Student: How does a small helical binder grip a surface that mixes greasy strand residues with histidines and positive charges? My target is a CBS domain-containing protein.

Target sequence: MMDVGLKAWAELVQQVYPVLPILQDRSRWLARQFEQPSVFIETDLVSDKAHTPGADRIIENVGLVFHYDMERDDDQDQGEPVPFDLSPFFLYLRQQRSCVASQRFGIMMVIESPRTRSLNDRIEITFRYSYLLHVPKLLVNGDGSPIGKINDFFLLNHIEFHL

Starting minibinder: MDKAEIVAIMAGGPSEEQMKEVFKAFFRAFLEQNGLKASEEVIDEWAADSVAFYLDLEEEWEEEGKEGEDSPASNYMQAYDDQYFGN

In silico complex, binder last:
Amino acid sequence: MMDVGLKAWAELVQQVYPVLPILQDRSRWLARQFEQPSVFIETDLVSDKAHTPGADRIIENVGLVFHYDMERDDDQDQGEPVPFDLSPFFLYLRQQRSCVASQRFGIMMVIESPRTRSLNDRIEITFRYSYLLHVPKLLVNGDGSPIGKINDFFLLNHIEFHL
Amino acid sequence: MDKAEIVAIMAGGPSEEQMKEVFKAFFRAFLEQNGLKASEEVIDEWAADSVAFYLDLEEEWEEEGKEGEDSPASNYMQAYDDQYFGN
Repeated sequence: MMDVGLKAWAELVQQVYPVLPILQDRSRWLARQFEQPSVFIETDLVSDKAHTPGADRIIENVGLVFHYDMERDDDQDQGEPVPFDLSPFFLYLRQQRSCVASQRFGIMMVIESPRTRSLNDRIEITFRYSYLLHVPKLLVNGDGSPIGKINDFFLLNHIEFHL
Repeated sequence: MDKAEIVAIMAGGPSEEQMKEVFKAFFRAFLEQNGLKASEEVIDEWAADSVAFYLDLEEEWEEEGKEGEDSPASNYMQAYDDQYFGN
């Protein structure tokens, strides 16, 4: 099943940092199979409850791990960290007043205060957020042919982000 | 209505009617971008549900006693002010 929230967060990060590699595979992340700098993103579902007969209320946590670039000499396995500038990211969220829309995925996220943890080689940020996911009953393709639930639509149309 | 216009209206403290029009515009753009169609009745229902959701969320913020807790934007402003004033 496609994770609409995860895709929306990846889209947001890519808008702010167009060339930053995004990793979503936890096994690869734990094995340190990622570029530096890069960001690891994962979501955890907190609640999925009916809001109305036509919409579900989704509450999730997103974890963002921004791995710093490492300044290295040619022959060293490990360099010194170059701190990642998060000012553009938080400025964007401030401009959105904690209400971030994804037009592509049809959701508007209401974002709660983050928790951050700064480490020598990375910064970890967690947000709790909520959005409404509409159950599509009468959606059709542009040619008028039927389509199922929005989640089925995204699976059928294979919408990708840079990973 | 584009995404920047939507954000600007929401930032100004919109009425329920303005909010509903913002949500309708958002869903029309979503449908167009994805090559989809829906009746105006569906779009109106989605917008009404979205208005109710935001109103419920505002009530929940107040009931949970989150007054004084920082939103992501407030947290950034505090960190920026600390950096700017050398705290």

Tutor: It has to cover the nonpolar patches without burying polar groups unpartnered. All the structures and binding effects we discuss are computed, not measured.

Student: Take W61H. The binder's Trp61, in helix 3, has no steady target contact.

Tutor: The swap is predicted to be tolerated, without a gain. His61 finds no steady partner either, which probably explains the indifference, although the pose shifts. The starting sequence remains the working design.

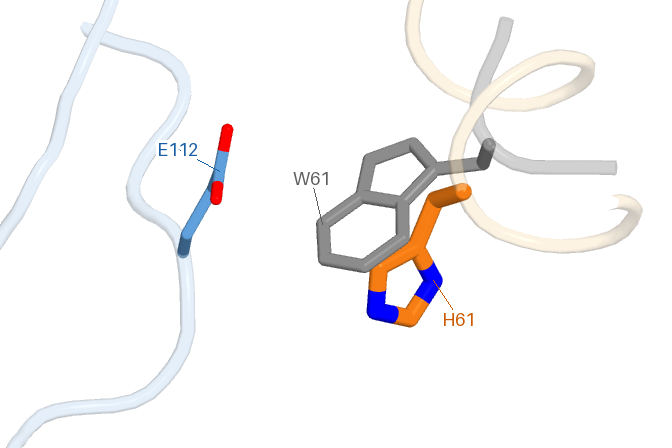
W61H near target Glu112, with the old side chain gray, the new one orange and target residues blue. Here and below, any dashes link polar atoms that lie close in one sampled model; a bond that most other predictions lack is treated as absent in the text.

Student: What about Q33N/S71T/P72N? Gln33 in helix 2 hydrogen-bonds to target Gln103 and packs against Arg104. Loop residue Ser71 and Pro72 in helix 4 graze target Ser98.

Tutor: That is a predicted loss, with no reliable pose to inspect. The shorter asparagine at 33 might not reach its partner, but the three swaps can't be separated.

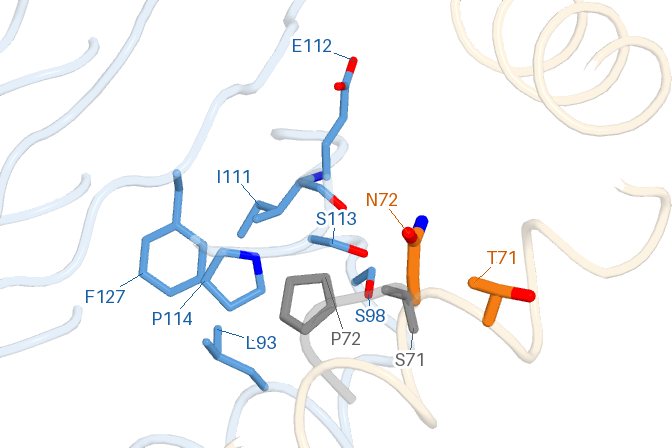
P72N and S71T laid onto the earlier pose, near target Ser98, Glu112 and Ser113.

Student: And P72R alone, replacing that light touch on target Ser98?

Tutor: The model sees little difference. Arg72 has no steady contact, though the pose shifts and binder Trp61 now meets target Val110. Proline seems dispensable here, but the working design stays.

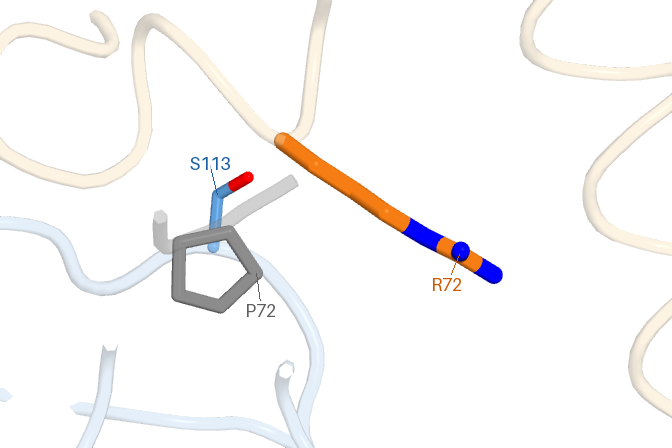
P72R near target Ser113, with the old binder laid onto the new pose.

Student: Consider F30M/D49E/F53E. Phe30 in helix 2 rests on target Arg104, Phe105 and Gly106. In helix 3, Asp49 hydrogen-bonds to target Thr52, and Phe53 lies against target Arg57, Ser130, Tyr131 and Leu132.

Tutor: This mutant underperforms in silico and has no dependable pose. Removing two aromatic rings and putting a charge beside target Leu132 could be costly, though no single swap can be blamed.

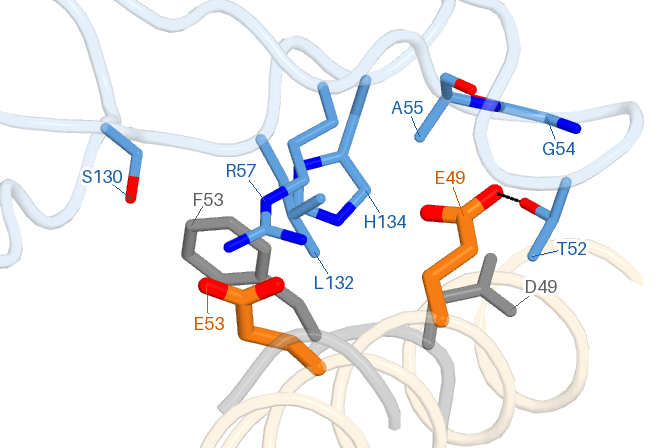
D49E and F53E among target Thr52, Arg57, Leu132 and His134.

Student: What does W46E do? Trp46, in helix 3, leans on target His134 and Leu139.

Tutor: It brings a large predicted gain and becomes the working design. Glu46 hydrogen-bonds to target His134 and forms a salt bridge with Lys137. The pose shifts: binder Ala52 and Asp56 reach target His51, while binder Phe23 and Phe26 give up some packing. A slimmer, polar side chain probably lets helix 3 settle better.

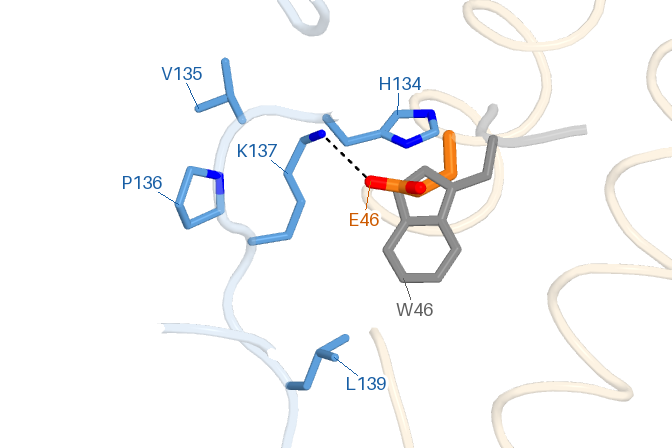
W46E beside target His134, Lys137 and Leu139.

Student: From there, F53M/W61Y/E69P? Phe53 now touches target His51, Arg57, Val110 and residues 130 to 132. Trp61 and the loop's Glu69 have no steady partners.

Tutor: The modelled interface deteriorates sharply, leaving no trustworthy pose. Losing the well-surrounded ring at 53 is a plausible cause, but the new proline could also distort the loop.

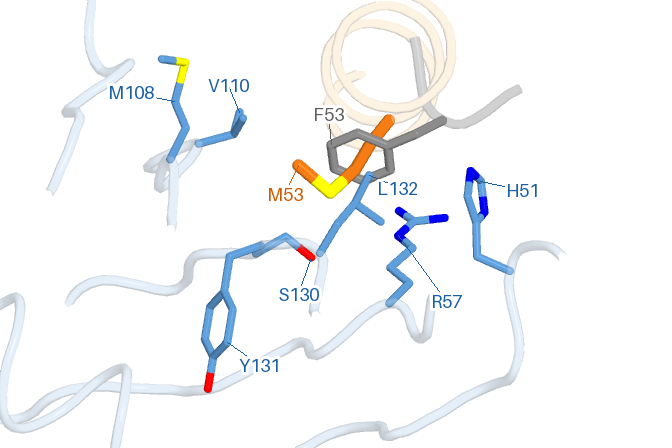
F53M amid target His51, Arg57, Val110 and Leu132.

Student: How about Y84H? Tyr84, in helix 4, only brushes target Gly106.

Tutor: By the model, this mutant is far less likely to bind, and its placement is uncertain. So faint a contact doesn't explain that. Tyrosine may support the binder's own fold, but that is conjecture.

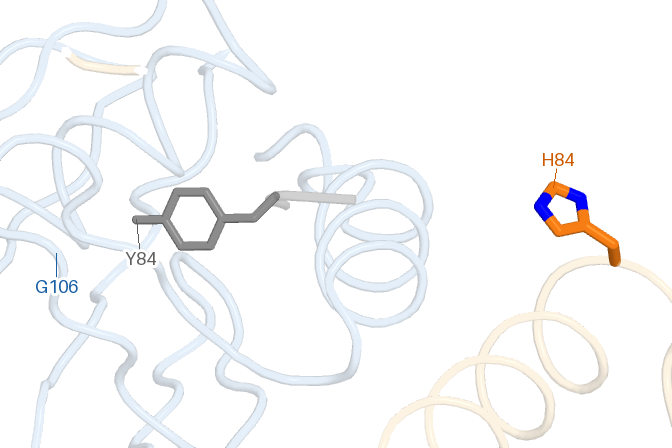
Y84H laid onto the earlier pose, near target Gly106.

Student: Then E45V? Glu45, in helix 3, packs against target Lys137.

Tutor: It is neutral in silico and isn't kept. Valine touches the same lysine, suggesting that this contact doesn't depend on charge.

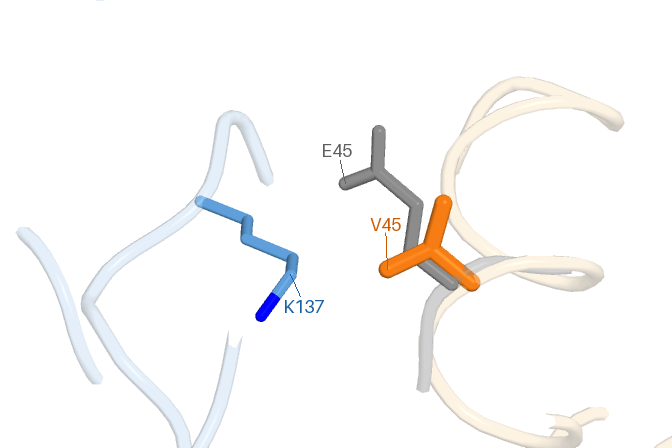
E45V next to target Lys137.

Student: And E46Q? Glu46 has the hydrogen bond to target His134 and the salt bridge to Lys137.

Tutor: The prediction hardly moves. Gln46 keeps the hydrogen bond and packing with His134 but loses the salt bridge, and binder Leu36 picks up target Phe153. So the earlier gain probably owes more to shape and hydrogen bonding than to charge. Glu46 stays.

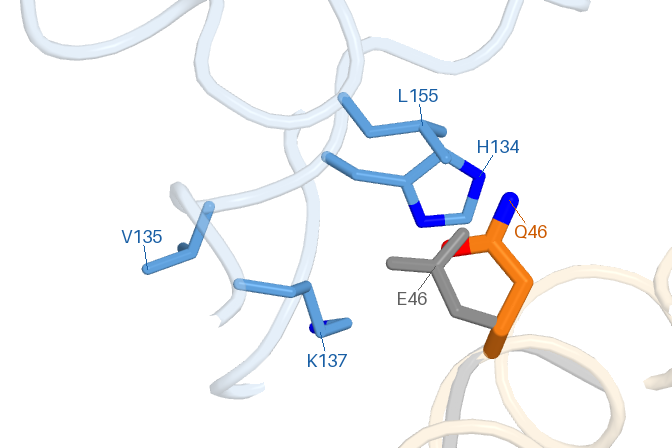
E46Q beside target His134 and Lys137.

Student: What of L36M/S50H/D56E? Loop residue Leu36 skims target residues 139 to 142 and Ile147. In helix 3, Ser50 grazes target Leu132 and His134, and Asp56 hydrogen-bonds to target His51.

Tutor: The modelled interface improves, making this the working design. His50 packs against Leu132 and His134. Glu56 keeps the His51 bond and adds a salt bridge to target Arg57, while Met36 only brushes Ile147. The extra reach at 50 and 56 may help, but no swap is isolated.

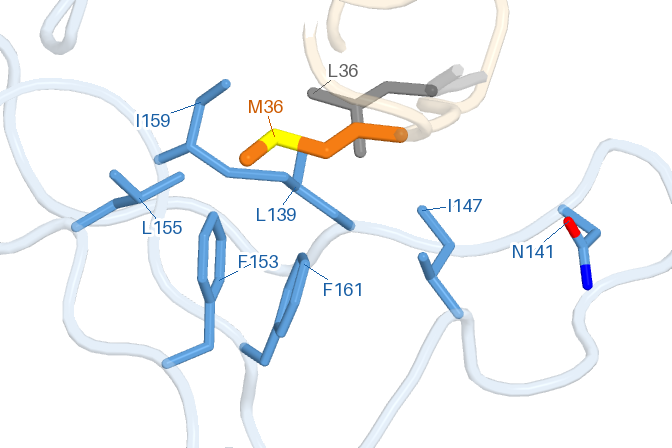
L36M near target Leu139, Ile147 and Phe153.

Student: Take D49E/H50N/Q83I. Asp49 hydrogen-bonds to target Thr52, touches Gly54, Ala55 and His134, and pairs with Lys137. His50 covers target Leu132 and His134, and Gln83 in helix 4 meets target Gln103 and Met108.

Tutor: Together they are predicted to be tolerated, and none is carried forward. Glu49 trades Thr52 for a hydrogen bond to His134 and keeps the salt bridge. Asn50 makes only light contact, and Ile83 retains just Gln103. The lost contacts appear dispensable, or are offset.

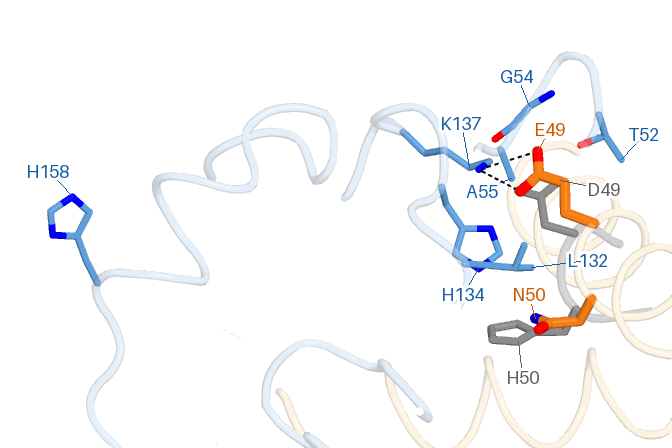
D49E and H50N near target Thr52, Leu132, His134 and Lys137.

Student: And D49E/E56D/Y80F? Asp49 has those same partners, and Glu56 engages target His51 and Arg57. Tyr80, in helix 4, lies on target Met108 and hydrogen-bonds to the Gly106 backbone.

Tutor: The result is level in silico, so the working design stands. Glu49 again holds Lys137 and bonds to His134. Asp56 keeps His51 but loses Arg57, and Phe80 keeps Met108 without the hydrogen bond. Neither lost interaction looks essential in this combination.

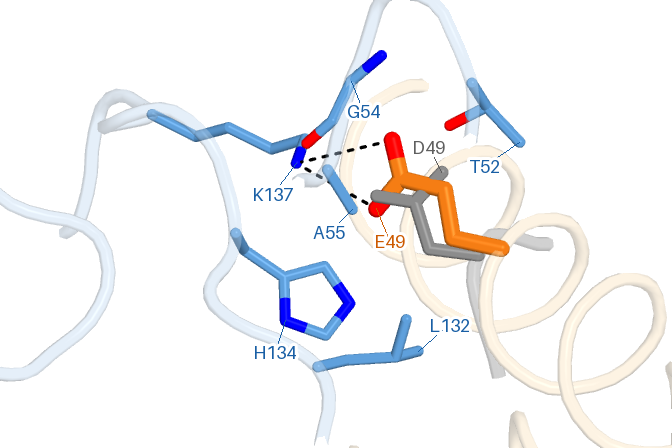
D49E among target Thr52, Ala55, His134 and Lys137.

Student: What about H50N/F53M/E56D? That alters His50 on target Leu132 and His134, Phe53 in its broad strand patch, and Glu56 on target His51 and Arg57.

Tutor: The combination is predicted to be damaging. Met53 keeps the backbone hydrogen bond to His51 but packs only against Arg57 and Leu132. Asn50 loosens, Asp56 retains both partners, and binder Phe30 and Gln78 lose interactions too. Since the other two swaps each appear in tolerated mutants, I suspect F53M, as methionine lacks the ring's broad face.

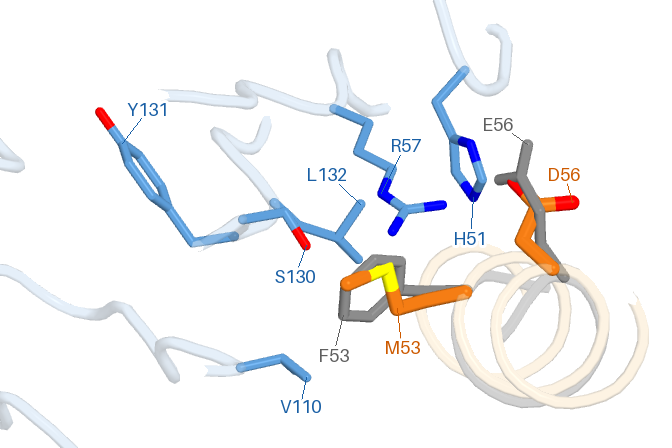
F53M and E56D near target His51, Arg57, Val110 and Leu132.

Student: How does D49N fare? Asp49 bridges target Thr52 and Lys137, alongside Gly54, Ala55 and His134.

Tutor: It gives a predicted loss. Asn49 keeps the Thr52 hydrogen bond and touches Ala55, but the salt bridge and other packing disappear. Asparagine is nearly aspartate's size, and glutamate appears in tolerated mutants, so negative charge probably matters here.

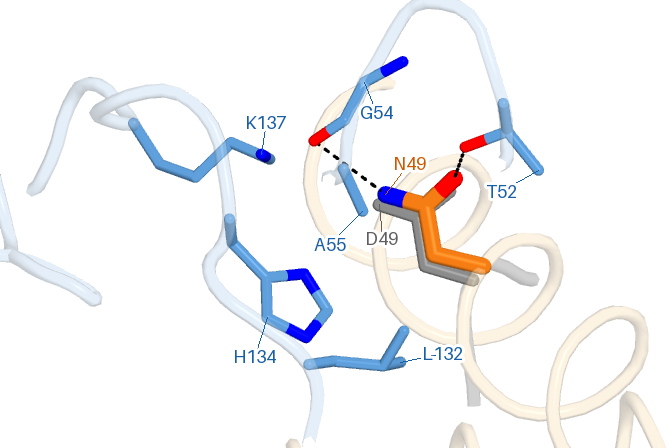
D49N near target Thr52, Ala55, His134 and Lys137.

Student: And Y76W? Tyr76, in helix 4, sits on target Met108 and Val110.

Tutor: It underperforms by a wide margin in silico. Trp76 keeps Val110 but exchanges Met108 for target Cys99. Binder Ala79 loses target Arg97, and binder Tyr80 loses its bond to target Gly106. The larger ring may push helix 4 out of place.

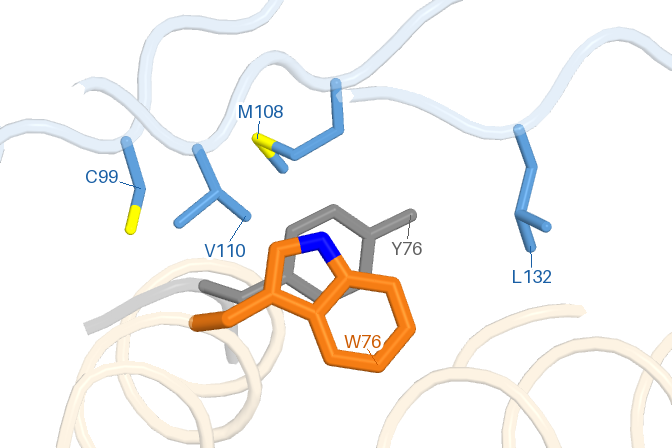
Y76W among target Cys99, Met108, Val110 and Leu132.

Student: Which design comes out best overall?

Tutor: The one carrying L36M/W46E/S50H/D56E, a large predicted gain over the start, with a confidently modelled interface.

Final sequence: MDKAEIVAIMAGGPSEEQMKEVFKAFFRAFLEQNGMKASEEVIDEEAADHVAFYLELEEEWEEEGKEGEDSPASNYMQAYDDQYFGN

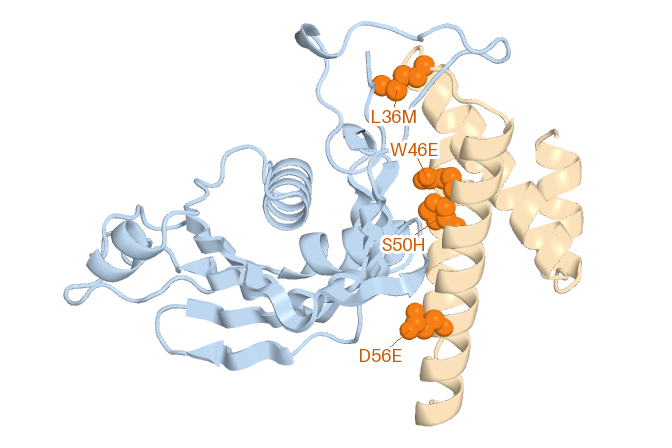
The final complex, with the target pale blue, the binder pale orange and side chains that differ from the start as orange spheres.

Student: So what does this target want from a binder?

Tutor: The predictions favor an aromatic core with polar edges, carried mainly by helices 3 and 4. In helix 3, they favor glutamate or glutamine at 46 facing target His134, an acid at 49 for target Lys137, and an acid at 56 by target His51. Phe53 seems to anchor the strand patch, although it is never swapped alone. Position 50 appears more permissive.

In helix 4, they favor tyrosine at 76 on target Met108 and Val110, an aromatic ring at 80, and keeping Tyr84. Binder Gln78 and Asp82 engage target Arg97, and binder Glu60 pairs with target Arg57, but their importance is untested. The model argues against tryptophan at 46 or 76, histidine at 84, neutralizing 49 and, less certainly, giving up the ring at 53.